Replacements in a minibinder against an Activator of Hsp90 ATPase homologue

The target was the Activator of Hsp90 ATPase homologue 1/2-like C-terminal domain-containing protein from unclassified Deltaproteobacteria.

Target sequence: MSLPAADIQSYTLSLTRDFNAPREKVFQAWTDPEILMKWFGPKGVTTESAQIDLKVGGKYQYTLKLPDGQIATHQGEYREIDPPNKLVFTGILDGQGCEGSAGLYAETVITIEFEDMGSSTRLTLTHDFLPTEASKESHAFGWNGSFDCLAEVLA

Starting binder sequence: PFLYRYKYKNRKEAYKDLYELAEYLRQLLEAIEANSGDPEMTERLMKNAAMTMKDMLAIIKMLENQ

Co-folded model of the target and the binder:
Amino acid sequence: MSLPAADIQSYTLSLTRDFNAPREKVFQAWTDPEILMKWFGPKGVTTESAQIDLKVGGKYQYTLKLPDGQIATHQGEYREIDPPNKLVFTGILDGQGCEGSAGLYAETVITIEFEDMGSSTRLTLTHDFLPTEASKESHAFGWNGSFDCLAEVLA
Amino acid sequence: PFLYRYKYKNRKEAYKDLYELAEYLRQLLEAIEANSGDPEMTERLMKNAAMTMKDMLAIIKMLENQ
């Protein structure tokens, strides 16, 4: 199900980044678990496993090792898949965190749009239902760091 | 994947985040009541409310240990 009927105030993050690769390659980096594991997360975070059931209603799960050595699981469900143009999926981070380093956030929605720019791709990420300004800032930092790693993999 | 938090620079930042989560939770509870005729929406909103409360608890526990 897409958006709630009620008017819930939340923060939305929108980031745009160009990658020097065709759309099909950038899309594949988000949908092929072998490639995703090489780049997902900012430096200091490693994806130790990734499972992707790439269909509407399919689930995905990434097991992440955080800089402090703790394990977190990022998981969700695909809501829209339009290769090589668009992905929409939910995101929940499920970790051990009571130490203040990893939190459990309310379910969010991530939309990735891939625009063909000839020999390159413009990726626009929209991250909805972020509950606080600090959450928006933290995700902006994390996504930008992850995009640096993605650019390296696509190079 | 990008949901880890930086350490708050001071307690004021932690309280600000906690207040915003409380307001978000209040809105979720209001939405649950408003959508009581839609079981799928209500279930999603209740899950989000529970997760919001877990985030609030994590911040409170961090503040207790300072």

All structures and binding effects described here were computed, and none was measured in an experiment.

1. The starting design, as the first incumbent, received D17->N and L21->R in helix 1. Binder D17 had hydrogen-bonded to target T132, and L21 had rested against target P131 and T132. The pair was predicted to be severely damaging. No reliable binding pose emerged; removing a charge beside T132 or placing one in a nonpolar contact could each have contributed.

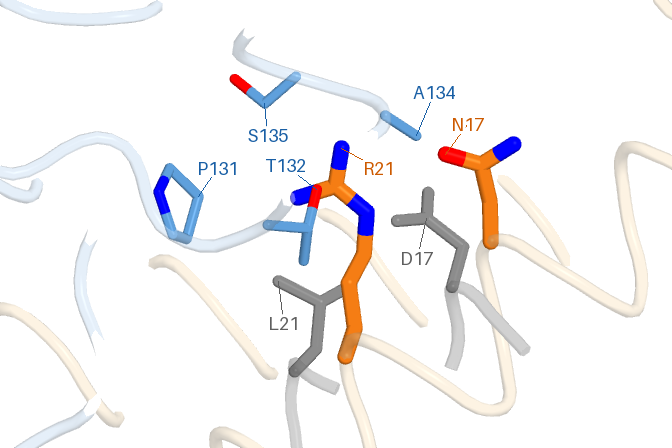
D17->N and L21->R near target P131 and T132, with old side chains in gray, new ones in orange and target residues in blue. Only one of the repeated predictions is pictured each time, with dashes for its possible hydrogen bonds; the discussion ignores those that don't recur across predictions.

2. D17->A was combined with N48->R in helix 2. The aspartate had bonded to target T132, and the asparagine to the backbone of target E107. This variant was predicted to destabilize the complex greatly. Its placement was uncertain, but alanine cannot keep a side-chain hydrogen bond, and arginine may have been too long to stand in for asparagine.

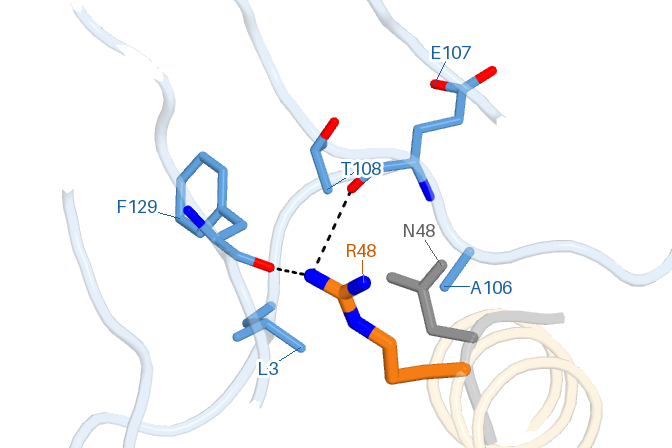
N48->R beside target A106, E107 and F129.

3. F2->L altered the binder's N-terminal loop, and N35->W altered helix 1. F2 had lain among target F40, P42, W143 and their neighbours, whereas N35 had only grazed target A6. The predicted effect was highly damaging. No dependable pose was found, leaving both the lost aromatic ring and the added tryptophan bulk as possible causes.

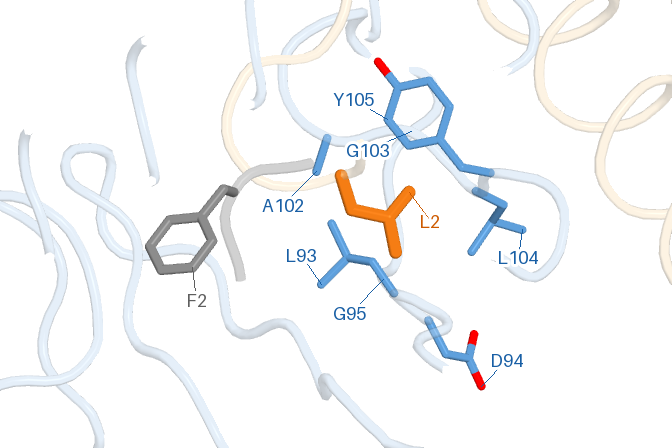
F2->L laid onto the incumbent's pose, with target L93, L104 and Y105.

4. Helix 1 received L21->I and Q27->H. L21 had touched target P131 and T132, while Q27 had lain against target I8 and Q9 and hydrogen-bonded to the Q9 backbone. Strong destabilization was predicted. New contacts could not be assigned, although isoleucine branches closer to the backbone than leucine, and histidine may have lacked the reach for glutamine's bond.

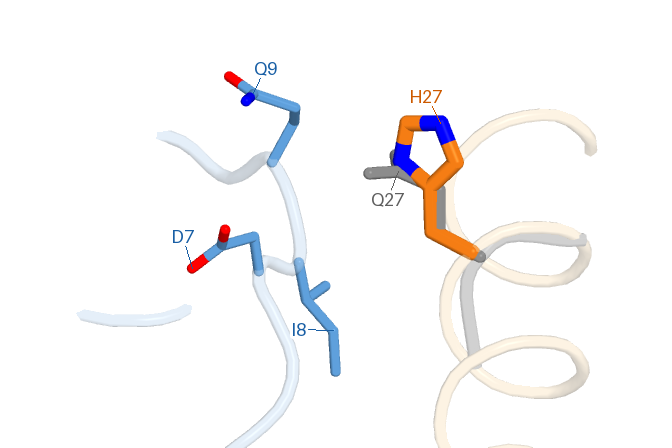
Q27->H laid onto the incumbent's pose, near target D7, I8 and Q9.

5. R5->I in the loop accompanied E20->R in helix 1. R5 had hydrogen-bonded to target Y105; E20 had bonded to target Y11 and the backbone of target E133, close to that residue's negative charge. Together the replacements were predicted to be very damaging. Arginine might have been expected to complement E133, but without a trustworthy pose the result went unexplained.

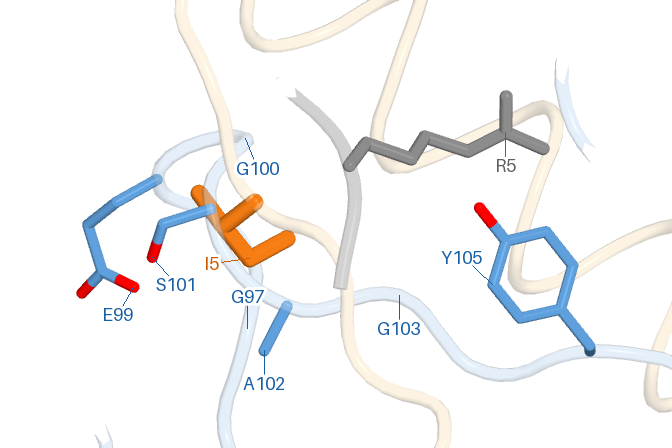
R5->I laid onto the incumbent's pose, with target E99, S101 and Y105.

6. This variant carried Q27->E and, in helix 2, R44->K. Q27 had bonded to the backbone of target Q9, and R44 had sat near the like charge of target R79. The complex was predicted to be greatly destabilized, and the binder could not be placed reliably. Charged glutamate cannot donate a hydrogen bond as glutamine does, which may have mattered beside the target backbone.

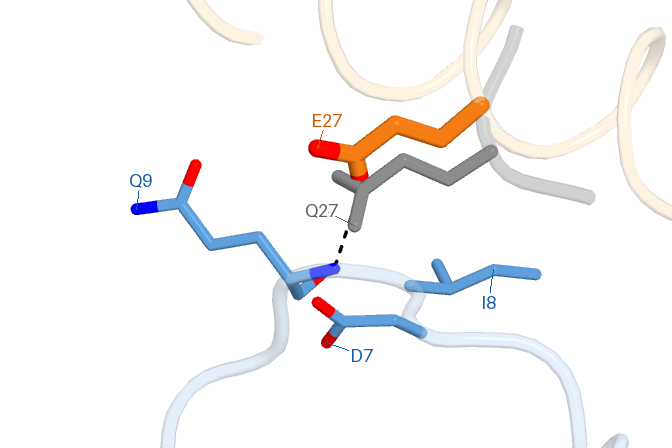
Q27->E beside target D7, I8 and Q9.

7. L21->I was paired with M62->V in helix 2. L21 had contacted target P131 and T132, whereas M62 had only brushed target G100. The combination was predicted to be severely damaging and gave no credible pose. Both variants containing I21 had now fared alike, suggesting that leucine's shape mattered, although that replacement was never tested alone.

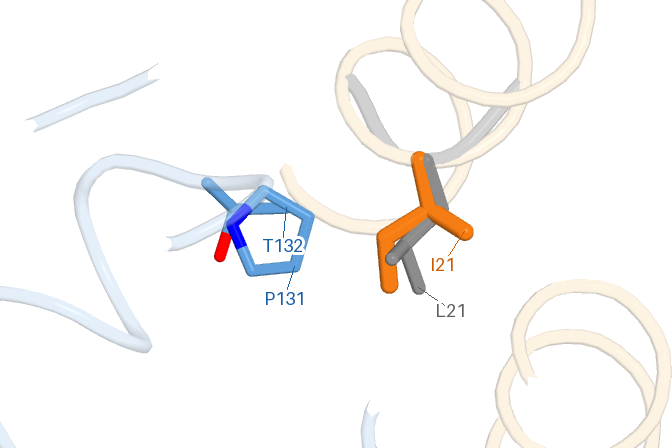
L21->I laid onto the incumbent's pose, against target P131 and T132.

8. Y4->F removed a hydroxyl from the loop, and E20->Q removed a charge from helix 1. Y4 had rested on target P42, and E20 had bonded to target Y11 and the E133 backbone. The pair was predicted to be advantageous, and the variant became the incumbent. F4 touched target V45 and L66 as well as P42, while Q20 kept both hydrogen bonds. Better nonpolar packing and relief of repulsion from E133 were plausible reasons that could not be separated.

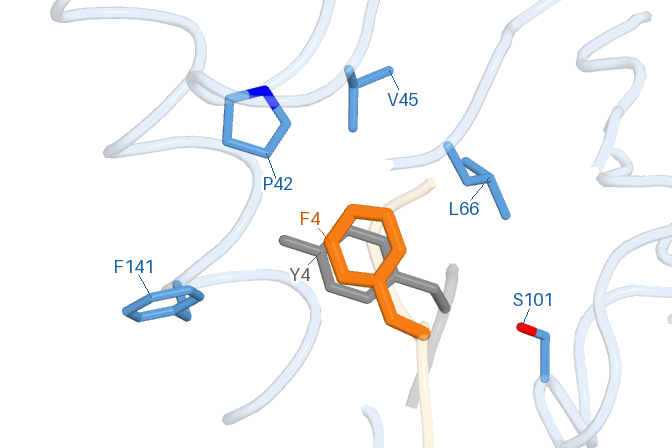
Y4->F among target P42, V45 and L66.

9. The loop next received L3->F and R5->G. In the new incumbent, L3 had touched target L104, S138 and H139, while R5 had formed a salt bridge with target D68 and bonded to the target E99 backbone. These replacements were predicted to stabilize the complex and were carried forward. The binder shifted, with F3 against target L93, S138, H139 and G142, and binder Y6 newly against target E137 and F141. G5 made little contact, but its flexibility may have helped the neighbouring rings settle.

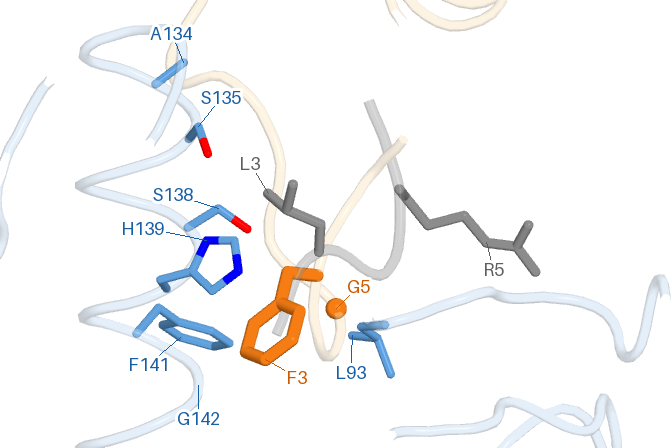
L3->F and R5->G with target L93, S138, H139 and F141.

10. D17->S came with K47->A in helix 2. D17 had bonded to target T132 and touched target A134, whereas K47 had no consistent partner. The prediction was for a strongly damaging effect. S17 only skimmed those two residues, and A47 scarcely reached target Y105. Serine was perhaps too short to preserve the T132 bond, in keeping with the earlier losses when D17 was replaced.

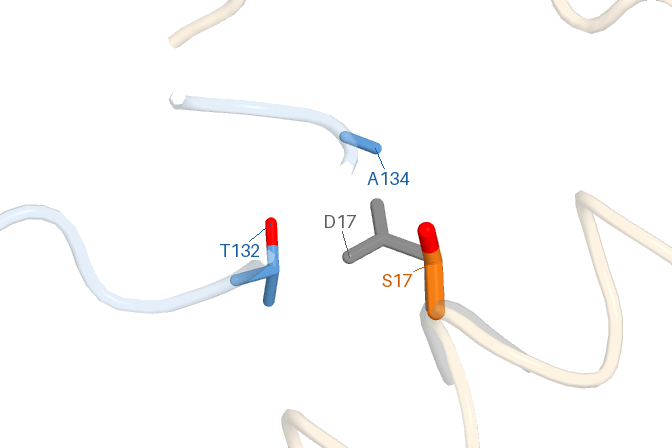
D17->S beside target T132 and A134.

11. F3->R in the loop was joined by L45->I in helix 2. F3 had lain against target L93, S138, H139 and G142, and L45 had grazed target I8. The variant was predicted to destabilize the complex. In an altered pose I45 met target L3, but R3 made only glancing contacts, suggesting that a flexible, charged chain was a poor substitute for the ring.

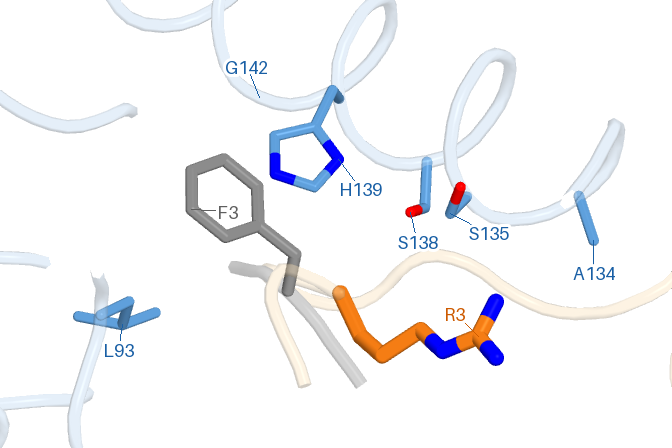
F3->R with target L93, S135, S138 and H139.

12. Q20->Y and R44->Q changed one position in each helix. Q20 had contacted target T132 and hydrogen-bonded to target E133; R44 had formed a salt bridge with target E107 and bonded to the target M1 backbone. A large destabilization was predicted, with no reliable pose. The lost salt bridge may have contributed, or tyrosine, like arginine earlier, may have been too large for position 20.

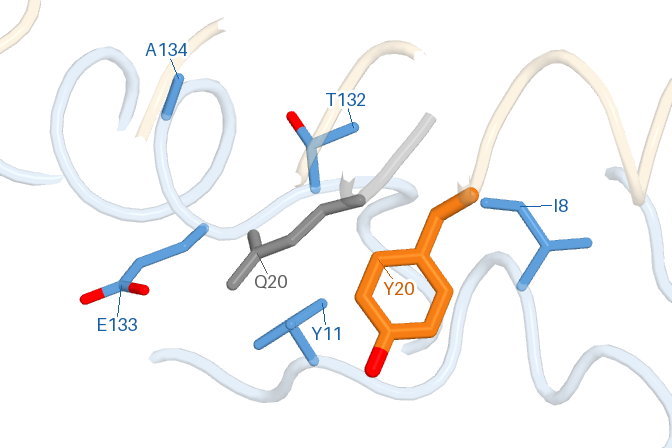
Q20->Y near target Y11, T132 and E133.

13. Q27->Y was introduced with K54->R in helix 2. Q27 had contacted target I8 and bonded to the Q9 backbone, while K54 had lightly touched target S101 and L104. These changes were predicted to be highly damaging. The binding geometry remained unresolved, but a rigid ring seemed unlikely to reproduce the amide's hydrogen bond.

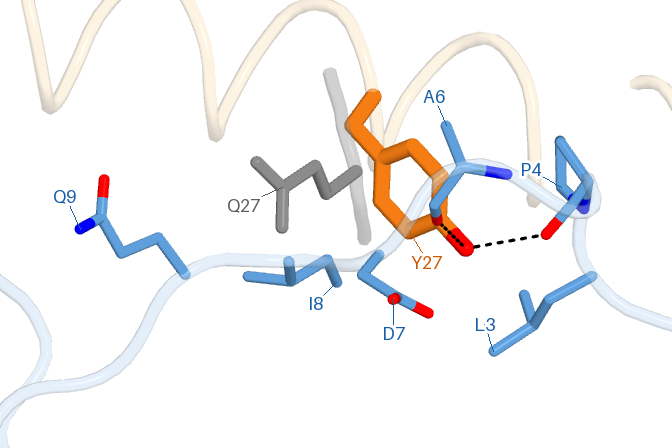
Q27->Y beside target D7, I8 and Q9.

14. Q27->L and A31->H lay about a turn apart on helix 1. Both original residues had touched target I8, and Q27 had also bonded to the target Q9 backbone. The pair was predicted to destabilize the complex severely. The binder moved, and H31 met target L3 and I8, but L27 hardly reached Q9. Loss of the backbone bond was a likely contributor, consistent with the other variants at position 27.

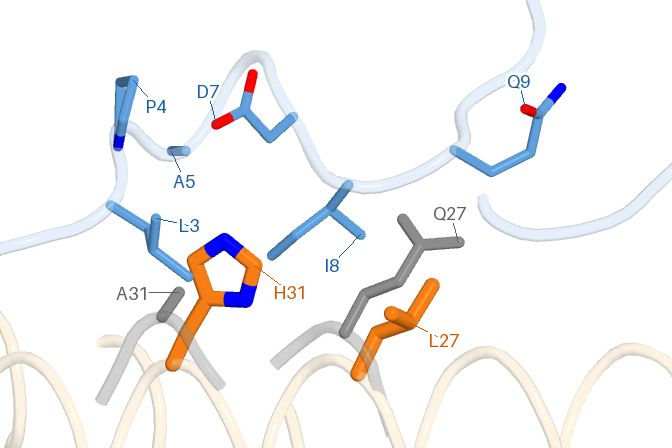
Q27->L and A31->H with target L3, I8 and Q9.

15. Y8->S in the loop was combined with K47->R. Y8 had only brushed target A134, and K47 had made no lasting contact. The outcome was predicted to be very damaging. R47 reached target Y105 and S8 had no steady partner, while in the shifted pose binder Y6 lost target E137 and F141. New loop contacts elsewhere apparently did not compensate, and Y8 may have helped to position the loop.

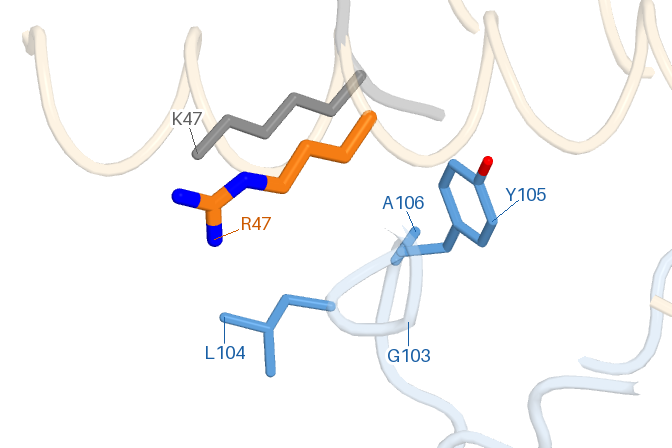
K47->R beside target L104, Y105 and A106.

16. Helix 2 received R44->S and K54->P. R44 had paired with target E107 and bonded to the target M1 backbone; K54 had grazed target S101 and L104. The replacements were predicted to be tolerated, with essentially no change, and the incumbent was retained. S44 made only faint contacts and P54 no steady ones, but a shift brought binder L28 onto target I8. That gain may have offset the lost salt bridge, though the contacts did not explain why a helix accepted proline.

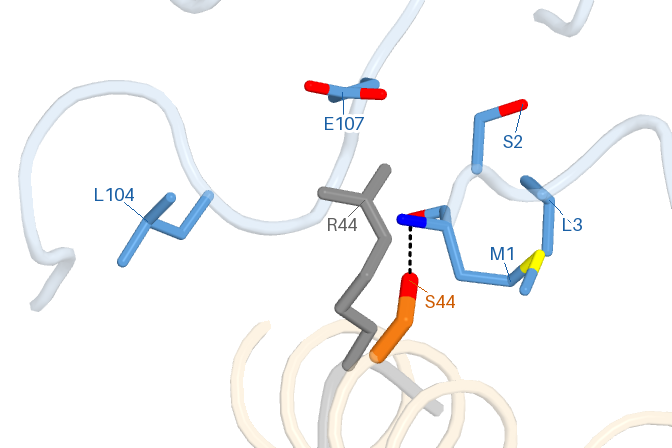
R44->S near target M1, S2, L3 and E107.

17. F2->N in the loop accompanied A34->K in helix 1. In this incumbent F2 had only skimmed target S138, and A34 had no regular partner. The variant was predicted to be advantageous and became the incumbent. N2 and K34 merely brushed target G100 and D7, respectively, but the pose shifted and binder F4 gained target H139. Removing a ring that had already lost its original packing may have freed the loop, although a contribution from K34 could not be excluded.

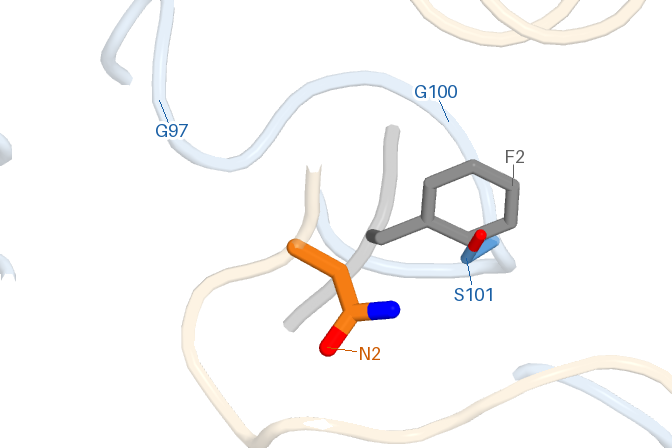
F2->N near target G97, G100 and S101.

Variant 17 was the best design overall. It carried F2->N, L3->F, Y4->F, R5->G, E20->Q and A34->K, which together were predicted to stabilize the complex greatly relative to the start, and its interface was modelled with confidence.

Final binder sequence: PNFFGYKYKNRKEAYKDLYQLAEYLRQLLEAIEKNSGDPEMTERLMKNAAMTMKDMLAIIKMLENQ

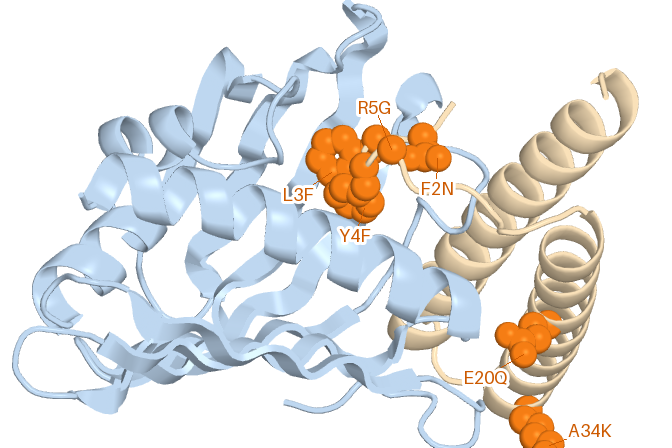
The whole final complex, with the target in pale blue, the binder in pale orange and side chains that differ from the start as orange spheres.

In the binder's N-terminal loop, the predictions favored aromatic rings: F3 against target L66, L93 and C98; F4 against target P42, L93, S138, H139, F141 and G142; and Y6 hydrogen-bonded to target E137. Asparagine at position 2 and glycine at position 5 suited this arrangement.

Along helix 1, they favored closely fitted polar groups beside nonpolar packing. Binder K16 paired with target E133, D17 bonded to target T132, and the neutral amides Q20 and Q27 bonded to the target backbone at E133 and Q9. Binder L21, Y24 and L28 together covered target T132, P131 and I8. On helix 2, N48, M51 and D55 lay against target L104 to A106, while the salt bridges from R44 to target E107 and from K54 to target D94 appeared less essential.

The predictions disfavored every variant that replaced D17, L21 or Q27, even conservatively, as well as those with arginine at position 3, serine at position 8, or arginine or tyrosine at position 20. Because all replacements came in pairs, these preferences for individual positions remained inferences.